The starting design is a nanobody (VHH) that sits against a SET domain-containing protein-lysine N-methyltransferase, mainly through CDR2 and CDR3. Structures and outcomes alike express how a structure prediction model sees the interface, and none is a laboratory measurement.

Target sequence: MDVSTYISQKGKKGAKSKIEGRGLLAVKPIKKGEIVAIKGGHIIDWETLKKHEKLIGASYLQIADDFILAPLTKSEIDKVMMFLNHSCSPNVGVRGEITFVAMRDIKAGEELTIDYAMIDDNNYRMKCSCGARNCRKVVTGKDWKRKDLQRKYGNYFSTFLLAKIKREK

Starting nanobody: EVQLVESGGGLVQAGESLRLSCAASGSSVRIFIMGWYRQPPGKQREGVAAIQSDGSTAYAESVKGRFAISKANAKNTVYLQMNSLRPEDTAVYYCKVFGPLPSYWGQGTQVTVSS

Predicted starting complex, target first:
Amino acid sequence: MDVSTYISQKGKKGAKSKIEGRGLLAVKPIKKGEIVAIKGGHIIDWETLKKHEKLIGASYLQIADDFILAPLTKSEIDKVMMFLNHSCSPNVGVRGEITFVAMRDIKAGEELTIDYAMIDDNNYRMKCSCGARNCRKVVTGKDWKRKDLQRKYGNYFSTFLLAKIKREK
Amino acid sequence: EVQLVESGGGLVQAGESLRLSCAASGSSVRIFIMGWYRQPPGKQREGVAAIQSDGSTAYAESVKGRFAISKANAKNTVYLQMNSLRPEDTAVYYCKVFGPLPSYWGQGTQVTVSS
């Protein structure tokens, strides 16, 4: 069964990233609101992610507190991965849980990026190398709680995070 | 447009079982992942179980080993078998679709577990 991630024909996955490793690049102009990716993968829980941590690496997407989309074999990794790197000045946001859309018009040649604050509620931490002027230097799985990011991204958070943000109001 | 109809809720004693059903109907829409959420009294809605078309499943830690999600082939219907029920499983249970289109929810079915 094919669990491949959909990538827009206007995007090229796996290209060299100016941020880190491989990325997703716009090869044609993308208008605000256009779908750039729809995440595939197997649905798993945190226990299964931990068990396959070395294989999965960063190629998973959290879609609820306990629900995760991820590859489970080596042959699935590149076809499940979105290649969306983190940026503190992103151009991609979330619609629902698995659909990724342009938050603004994007020129050909730009890297497509997302702020992981819009997709994570977990305990990870990482040093950020996105190069943005407003880089927060450390990105965590709790950044959705930041009021400035809530205002900045509005309704572009994954649905399960929007529900949490609404509760804290 | 997709419509979701839950059924099978009710009042049971602790230790008993219930089976919930969720039928998806409406427009010809490819349903990618279906799942169950619940809202306990005074708490936020939380994910319980999900199943993908490839048969893979995920469970909340609090229900692993007690609940089993399954899917009827070709019907867009999912079931939640809830065994060894506890008072803390008391909630309105909702069906949900995780698809490429905006998410859809059912109207909910009440499950009450008395001690």

Numbering runs sequentially along each chain, without an antibody scheme. In CDR2, Q52, D54, S56 and A58 line target residues G41 to D45. In CDR3, F98 lies against target I63, F67 and E97, P100 meets target I38 and T99, and K96 forms a salt bridge with target E97. The nanobody framework adds salt bridges from K64 to target D45 and E47.

The first mutant changes S to D at position 103, in CDR3, and predicted binding is stronger. The serine hydrogen-bonds to target E97, whereas the aspartate puts a negative charge beside that glutamate. Like charges normally repel, so the contacts do not explain the gain. This mutant becomes the reference, the best design so far, on which further substitutions are made and judged.

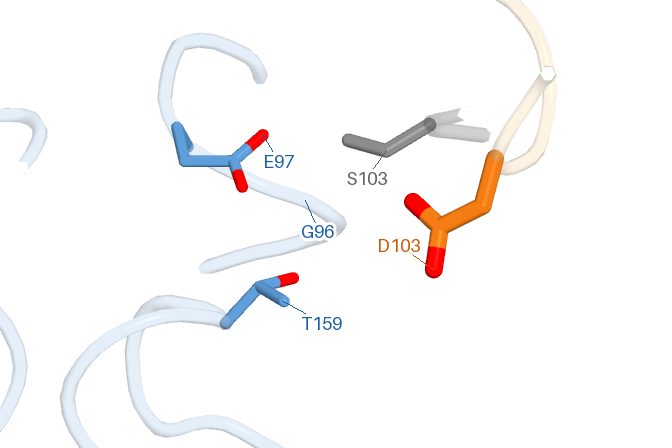
S to D at position 103 near target G96, E97 and T159, with the old side chain gray, the new one orange and target residues blue. Each close-up shows one of several predicted models, with close polar atoms joined by dashes; some don't hold up in repeat predictions, and the text doesn't count them.

With G to E at position 99 and D to A at position 103, both in CDR3, computed binding goes down. The glycine's backbone hydrogen bond to target T99 disappears, and neither new residue keeps a steady contact. The lost bond may be responsible, although the substitutions are not separated. The reference stands.

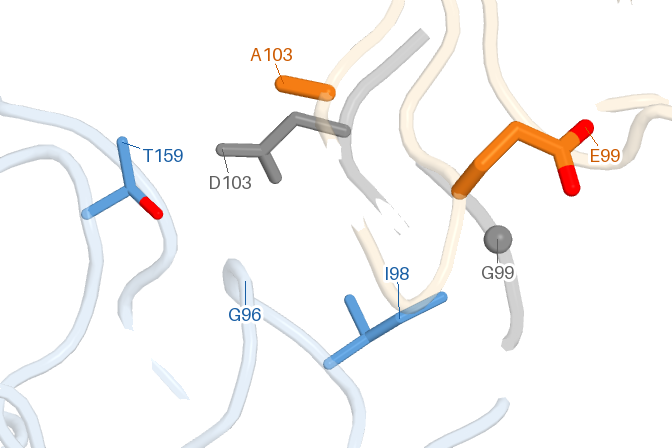
G to E at position 99 and D to A at position 103, with target G96, I98 and T159.

Combining D to E at position 54 with T to F at position 57, in CDR2, makes the modelled interaction stronger. Glutamate, longer by a methylene, keeps the hydrogen bond to target H42 and extends its packing from target V3 to M1 and H42. Residue 57 only grazes the target before and after. The added reach is therefore the likelier cause, though it is not tested alone. Both substitutions enter the reference.

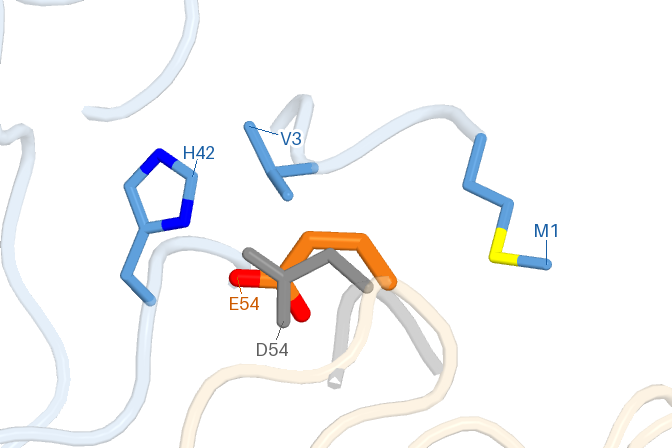
D to E at position 54, with target M1, V3 and H42.

A mutant carrying F to Y at position 32, S to I at position 53 and Y to F at position 59 is superior by the score. In CDR2, isoleucine packs against target M1, which serine only brushed, and neighbouring Q52 gains contact with target V3. Y32 in CDR1 lightly touches target D2, while binder residue 59 stays at the fringe of target D66 and F67. Better nonpolar cover of the target's N-terminal residues plausibly helps, and all three substitutions are carried forward.

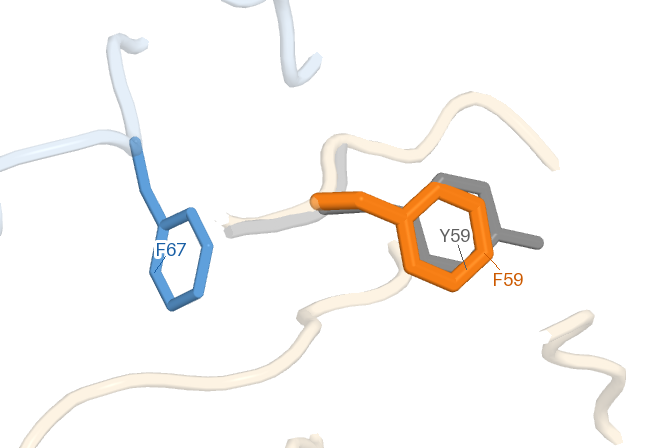
Y to F at position 59, with target F67.

After I to V at position 33, F to L at position 57 and G to L at position 99, predicted binding is much weaker. I33 in CDR1 spans target I43, L69 and I98, but the shorter valine reaches only I43. Both leucines make just glancing contacts. Poorer filling of this hydrophobic patch may contribute, as may the loss of glycine's flexibility, and the reference is kept.

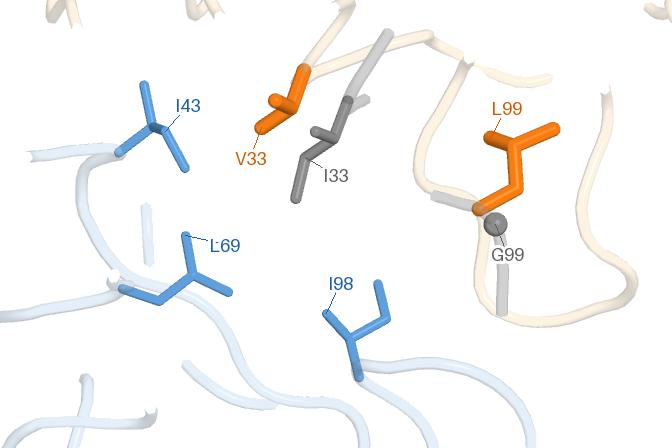
I to V at position 33 and G to L at position 99, with target I43, L69 and I98.

The next mutant has A to Y at position 58, G to M at position 99 and D to S at position 103, and computed binding goes down sharply. The model cannot place it with confidence, so its contacts are unknown. In the reference, which remains in place, A58 fits against target I44, D45 and F67, and D103 hydrogen-bonds to target T159. Tyrosine may be too large for the alanine's site, but this is conjecture.

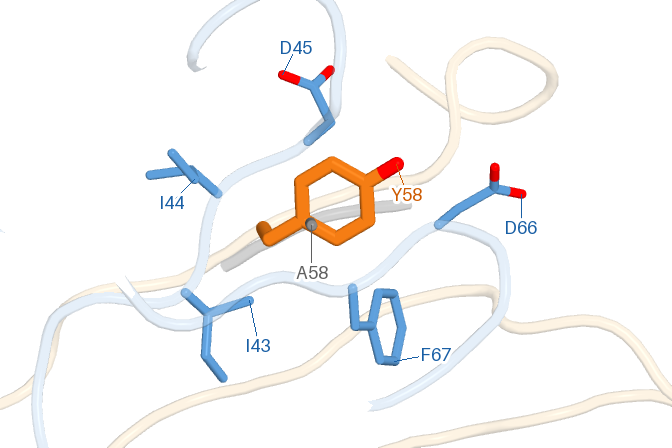
A to Y at position 58, with target I43, I44, D45, D66 and F67.

Pairing I to L at position 51 with G to A at position 99 gives a mutant that is far inferior by the score. Both positions merely skim the target before and after. Elsewhere, binder I33 and Q52 lose packing against target I43, and Q52 also leaves target V3, although binder A50 gains target I43. These small substitutions may act indirectly by reshaping the loops, and neither is retained.

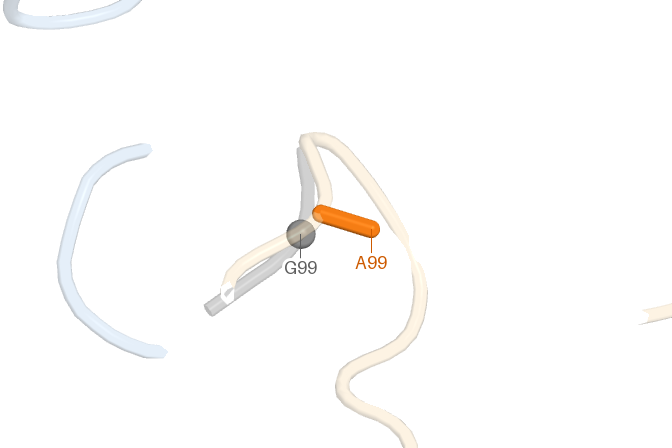
G to A at position 99, with no target residue near enough to be drawn.

With Q to N at position 52, F to L at position 57 and D to Y at position 103, the modelled interaction gets weaker. Asparagine keeps the hydrogen bond to the target G41 backbone and the packing against I43, but falls short of V3. Tyrosine gives up the bond to target T159, and residue 57 remains peripheral. Either loss could matter, and the reference is unchanged.

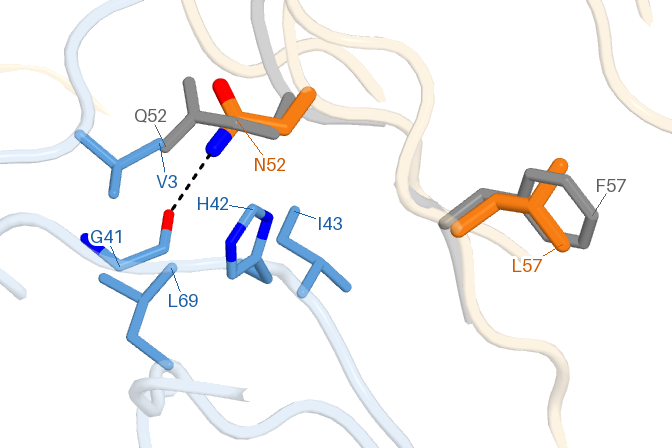
Q to N at position 52 and F to L at position 57, with target V3, G41, H42, I43 and L69.

Introducing A to F at position 50, Q to W at position 52 and D to N at position 103 leaves predicted binding far weaker. Both rings find packing, including against target I43, and the hydrogen bonds to target G41 and T159 survive. However, binder S56, A58 and F98 lose their packing with target I43, D45 and I63, respectively. The added bulk may unseat the surrounding interface, and the mutant is set aside.

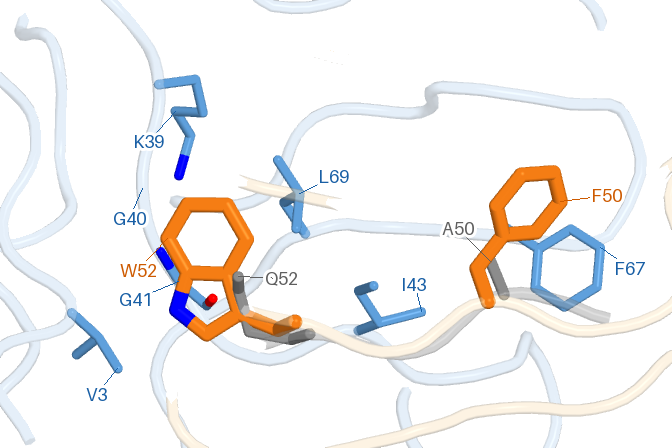
Q to W at position 52 and A to F at position 50, with target residues including G40, G41, I43 and F67.

On its own, S to L at position 56 sends computed binding steeply down. This CDR2 serine lies against target H42 and I43 and hydrogen-bonds to the I43 backbone, whereas leucine keeps only the H42 contact. Binder Q52 picks up a bond to that backbone, but it and E54 lose target V3, and binder I33 loses target L69. The site appears to suit a small polar side chain, so the reference keeps its serine.

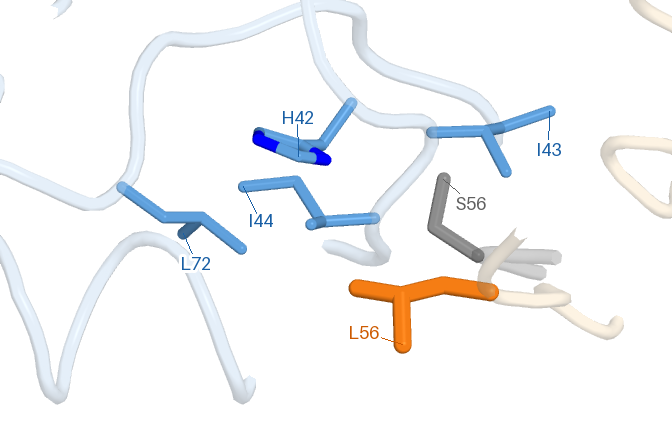
S to L at position 56, with target H42, I43, I44 and L72.

The mutant with Q to V at position 52, G to Y at position 99 and D to Y at position 103 is markedly inferior by the score. Valine still meets target I43 but lacks an amide to bond with the G41 backbone, and neither tyrosine makes substantial contact. Binder E54 also loses its hydrogen bond to target H42 and its packing against V3. Loosened CDR2 anchoring probably contributes, and none of the substitutions is kept.

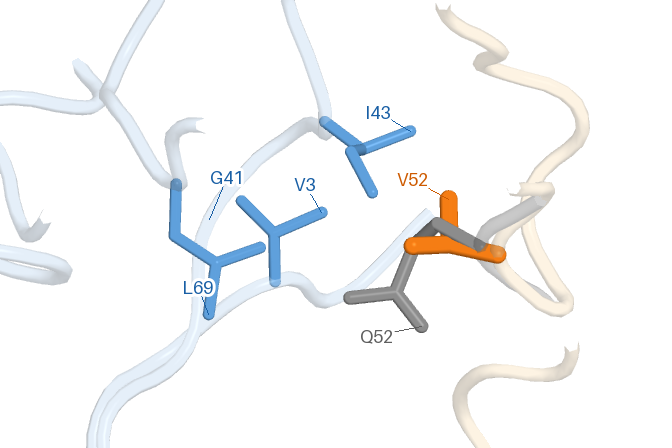
Q to V at position 52, with target V3, G41, I43 and L69.

When F to W at position 57 accompanies D to M at position 103, the modelled interaction gets much weaker. W57 forms a backbone-to-backbone hydrogen bond with target I43, and methionine replaces the bond to target T159 with packing. Binder I33 loses target I43 and binder Q52 loses target V3, but other contacts are gained, so the size of the drop is not well explained. The reference stays.

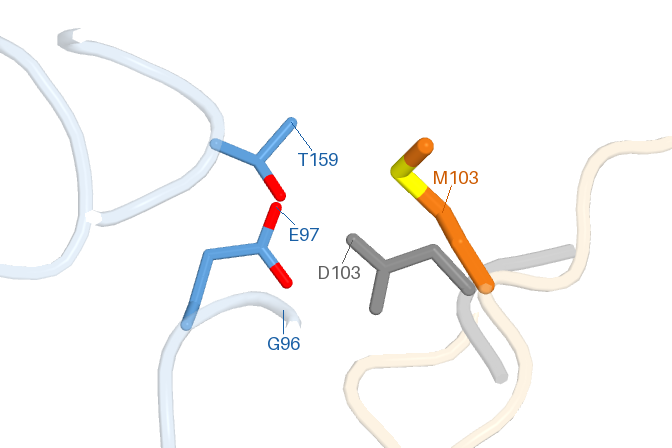
D to M at position 103, with target G96, E97 and T159.

Changing R to I at position 30, in CDR1, leaves predicted binding about the same. Arginine only brushes target M1 and isoleucine has no lasting contact, consistent with a position at the margin of the interface. The substitution is not adopted.

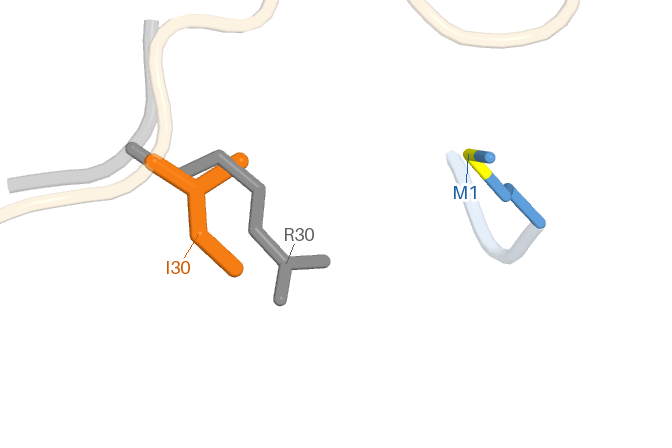
R to I at position 30, with target M1.

With S to M at position 56, F to W at position 57 and G to P at position 99, computed binding goes down by a wide margin. Methionine reaches target L72 but forfeits the hydrogen bond to the I43 backbone, and binder E54 loses its bond to target H42. The tryptophan and proline hardly engage the target. Extra nonpolar contact seems not to repay the lost bonds, and proline may also constrain CDR3. The reference is retained.

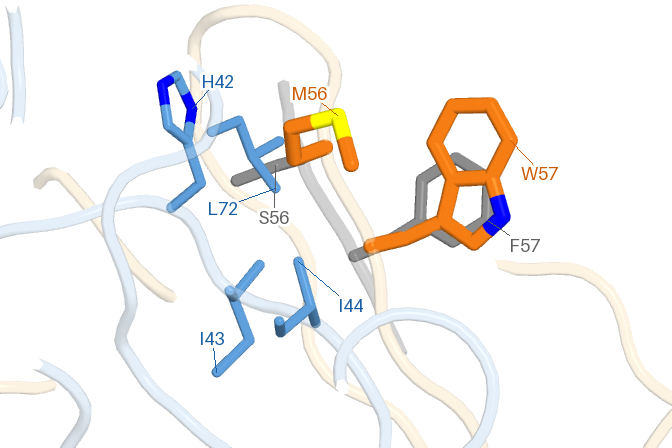
S to M at position 56 and F to W at position 57, with target H42, I43, I44 and L72.

A mutant with only D to L at position 103 is roughly level with the reference by the score. Leucine lightly touches target G96 and E97, removing both the like-charge pairing with E97 and the hydrogen bond to T159. These effects may cancel, and the aspartate stays.

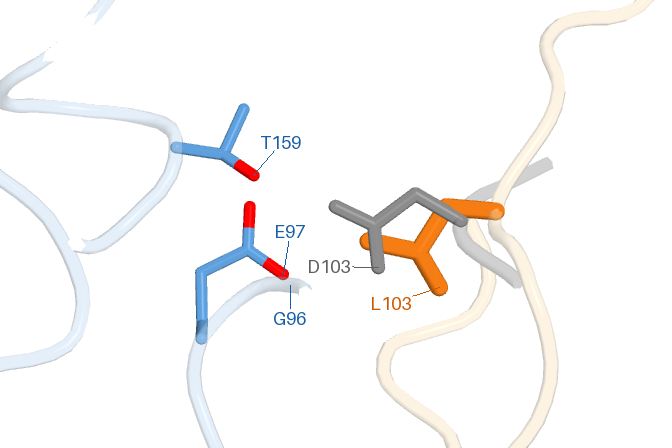
D to L at position 103, with target G96, E97 and T159.

The best design overall is the fourth mutant, which differs from the start in having Y32, I53, E54, F57, F59 and D103. Its predicted binding is far stronger than that of the starting design, and its interface is modelled with confidence.

Final nanobody: EVQLVESGGGLVQAGESLRLSCAASGSSVRIYIMGWYRQPPGKQREGVAAIQIEGSFAFAESVKGRFAISKANAKNTVYLQMNSLRPEDTAVYYCKVFGPLPDYWGQGTQVTVSS

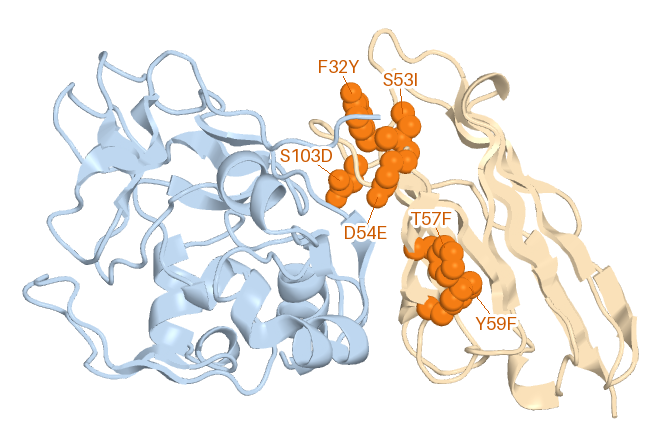
The whole final complex, with the target pale blue, the nanobody pale orange and the side chains that differ from the start as orange spheres.

Against this target, the predictions favor a CDR2 that hydrogen-bonds along target G41 to I43, using a long amide at position 52, glutamate at 54 and a small hydroxyl side chain at 56. Nonpolar packing surrounds these bonds, with binder I53 on target M1, binder I33 across target I43, L69 and I98, and alanines at binder positions 50 and 58 against target F67. In CDR3, F98, P100 and L101 add hydrophobic contact, while binder K64 and K96 pair with the target's acidic residues, although none of these five is varied. Aspartate is favored over serine at binder position 103, but leucine does about as well, so the charge appears dispensable.

The predictions argue most directly against replacing binder S56 with a larger hydrophobic residue. They also disfavor shortening binder I33, replacing Q52, adding aromatic bulk at 50 or 58, and giving up G99, though that evidence comes only from combined substitutions. Every mutant lacking this glycine fares worse, which suggests that a residue with little direct contact can still matter by allowing a loop to take its shape.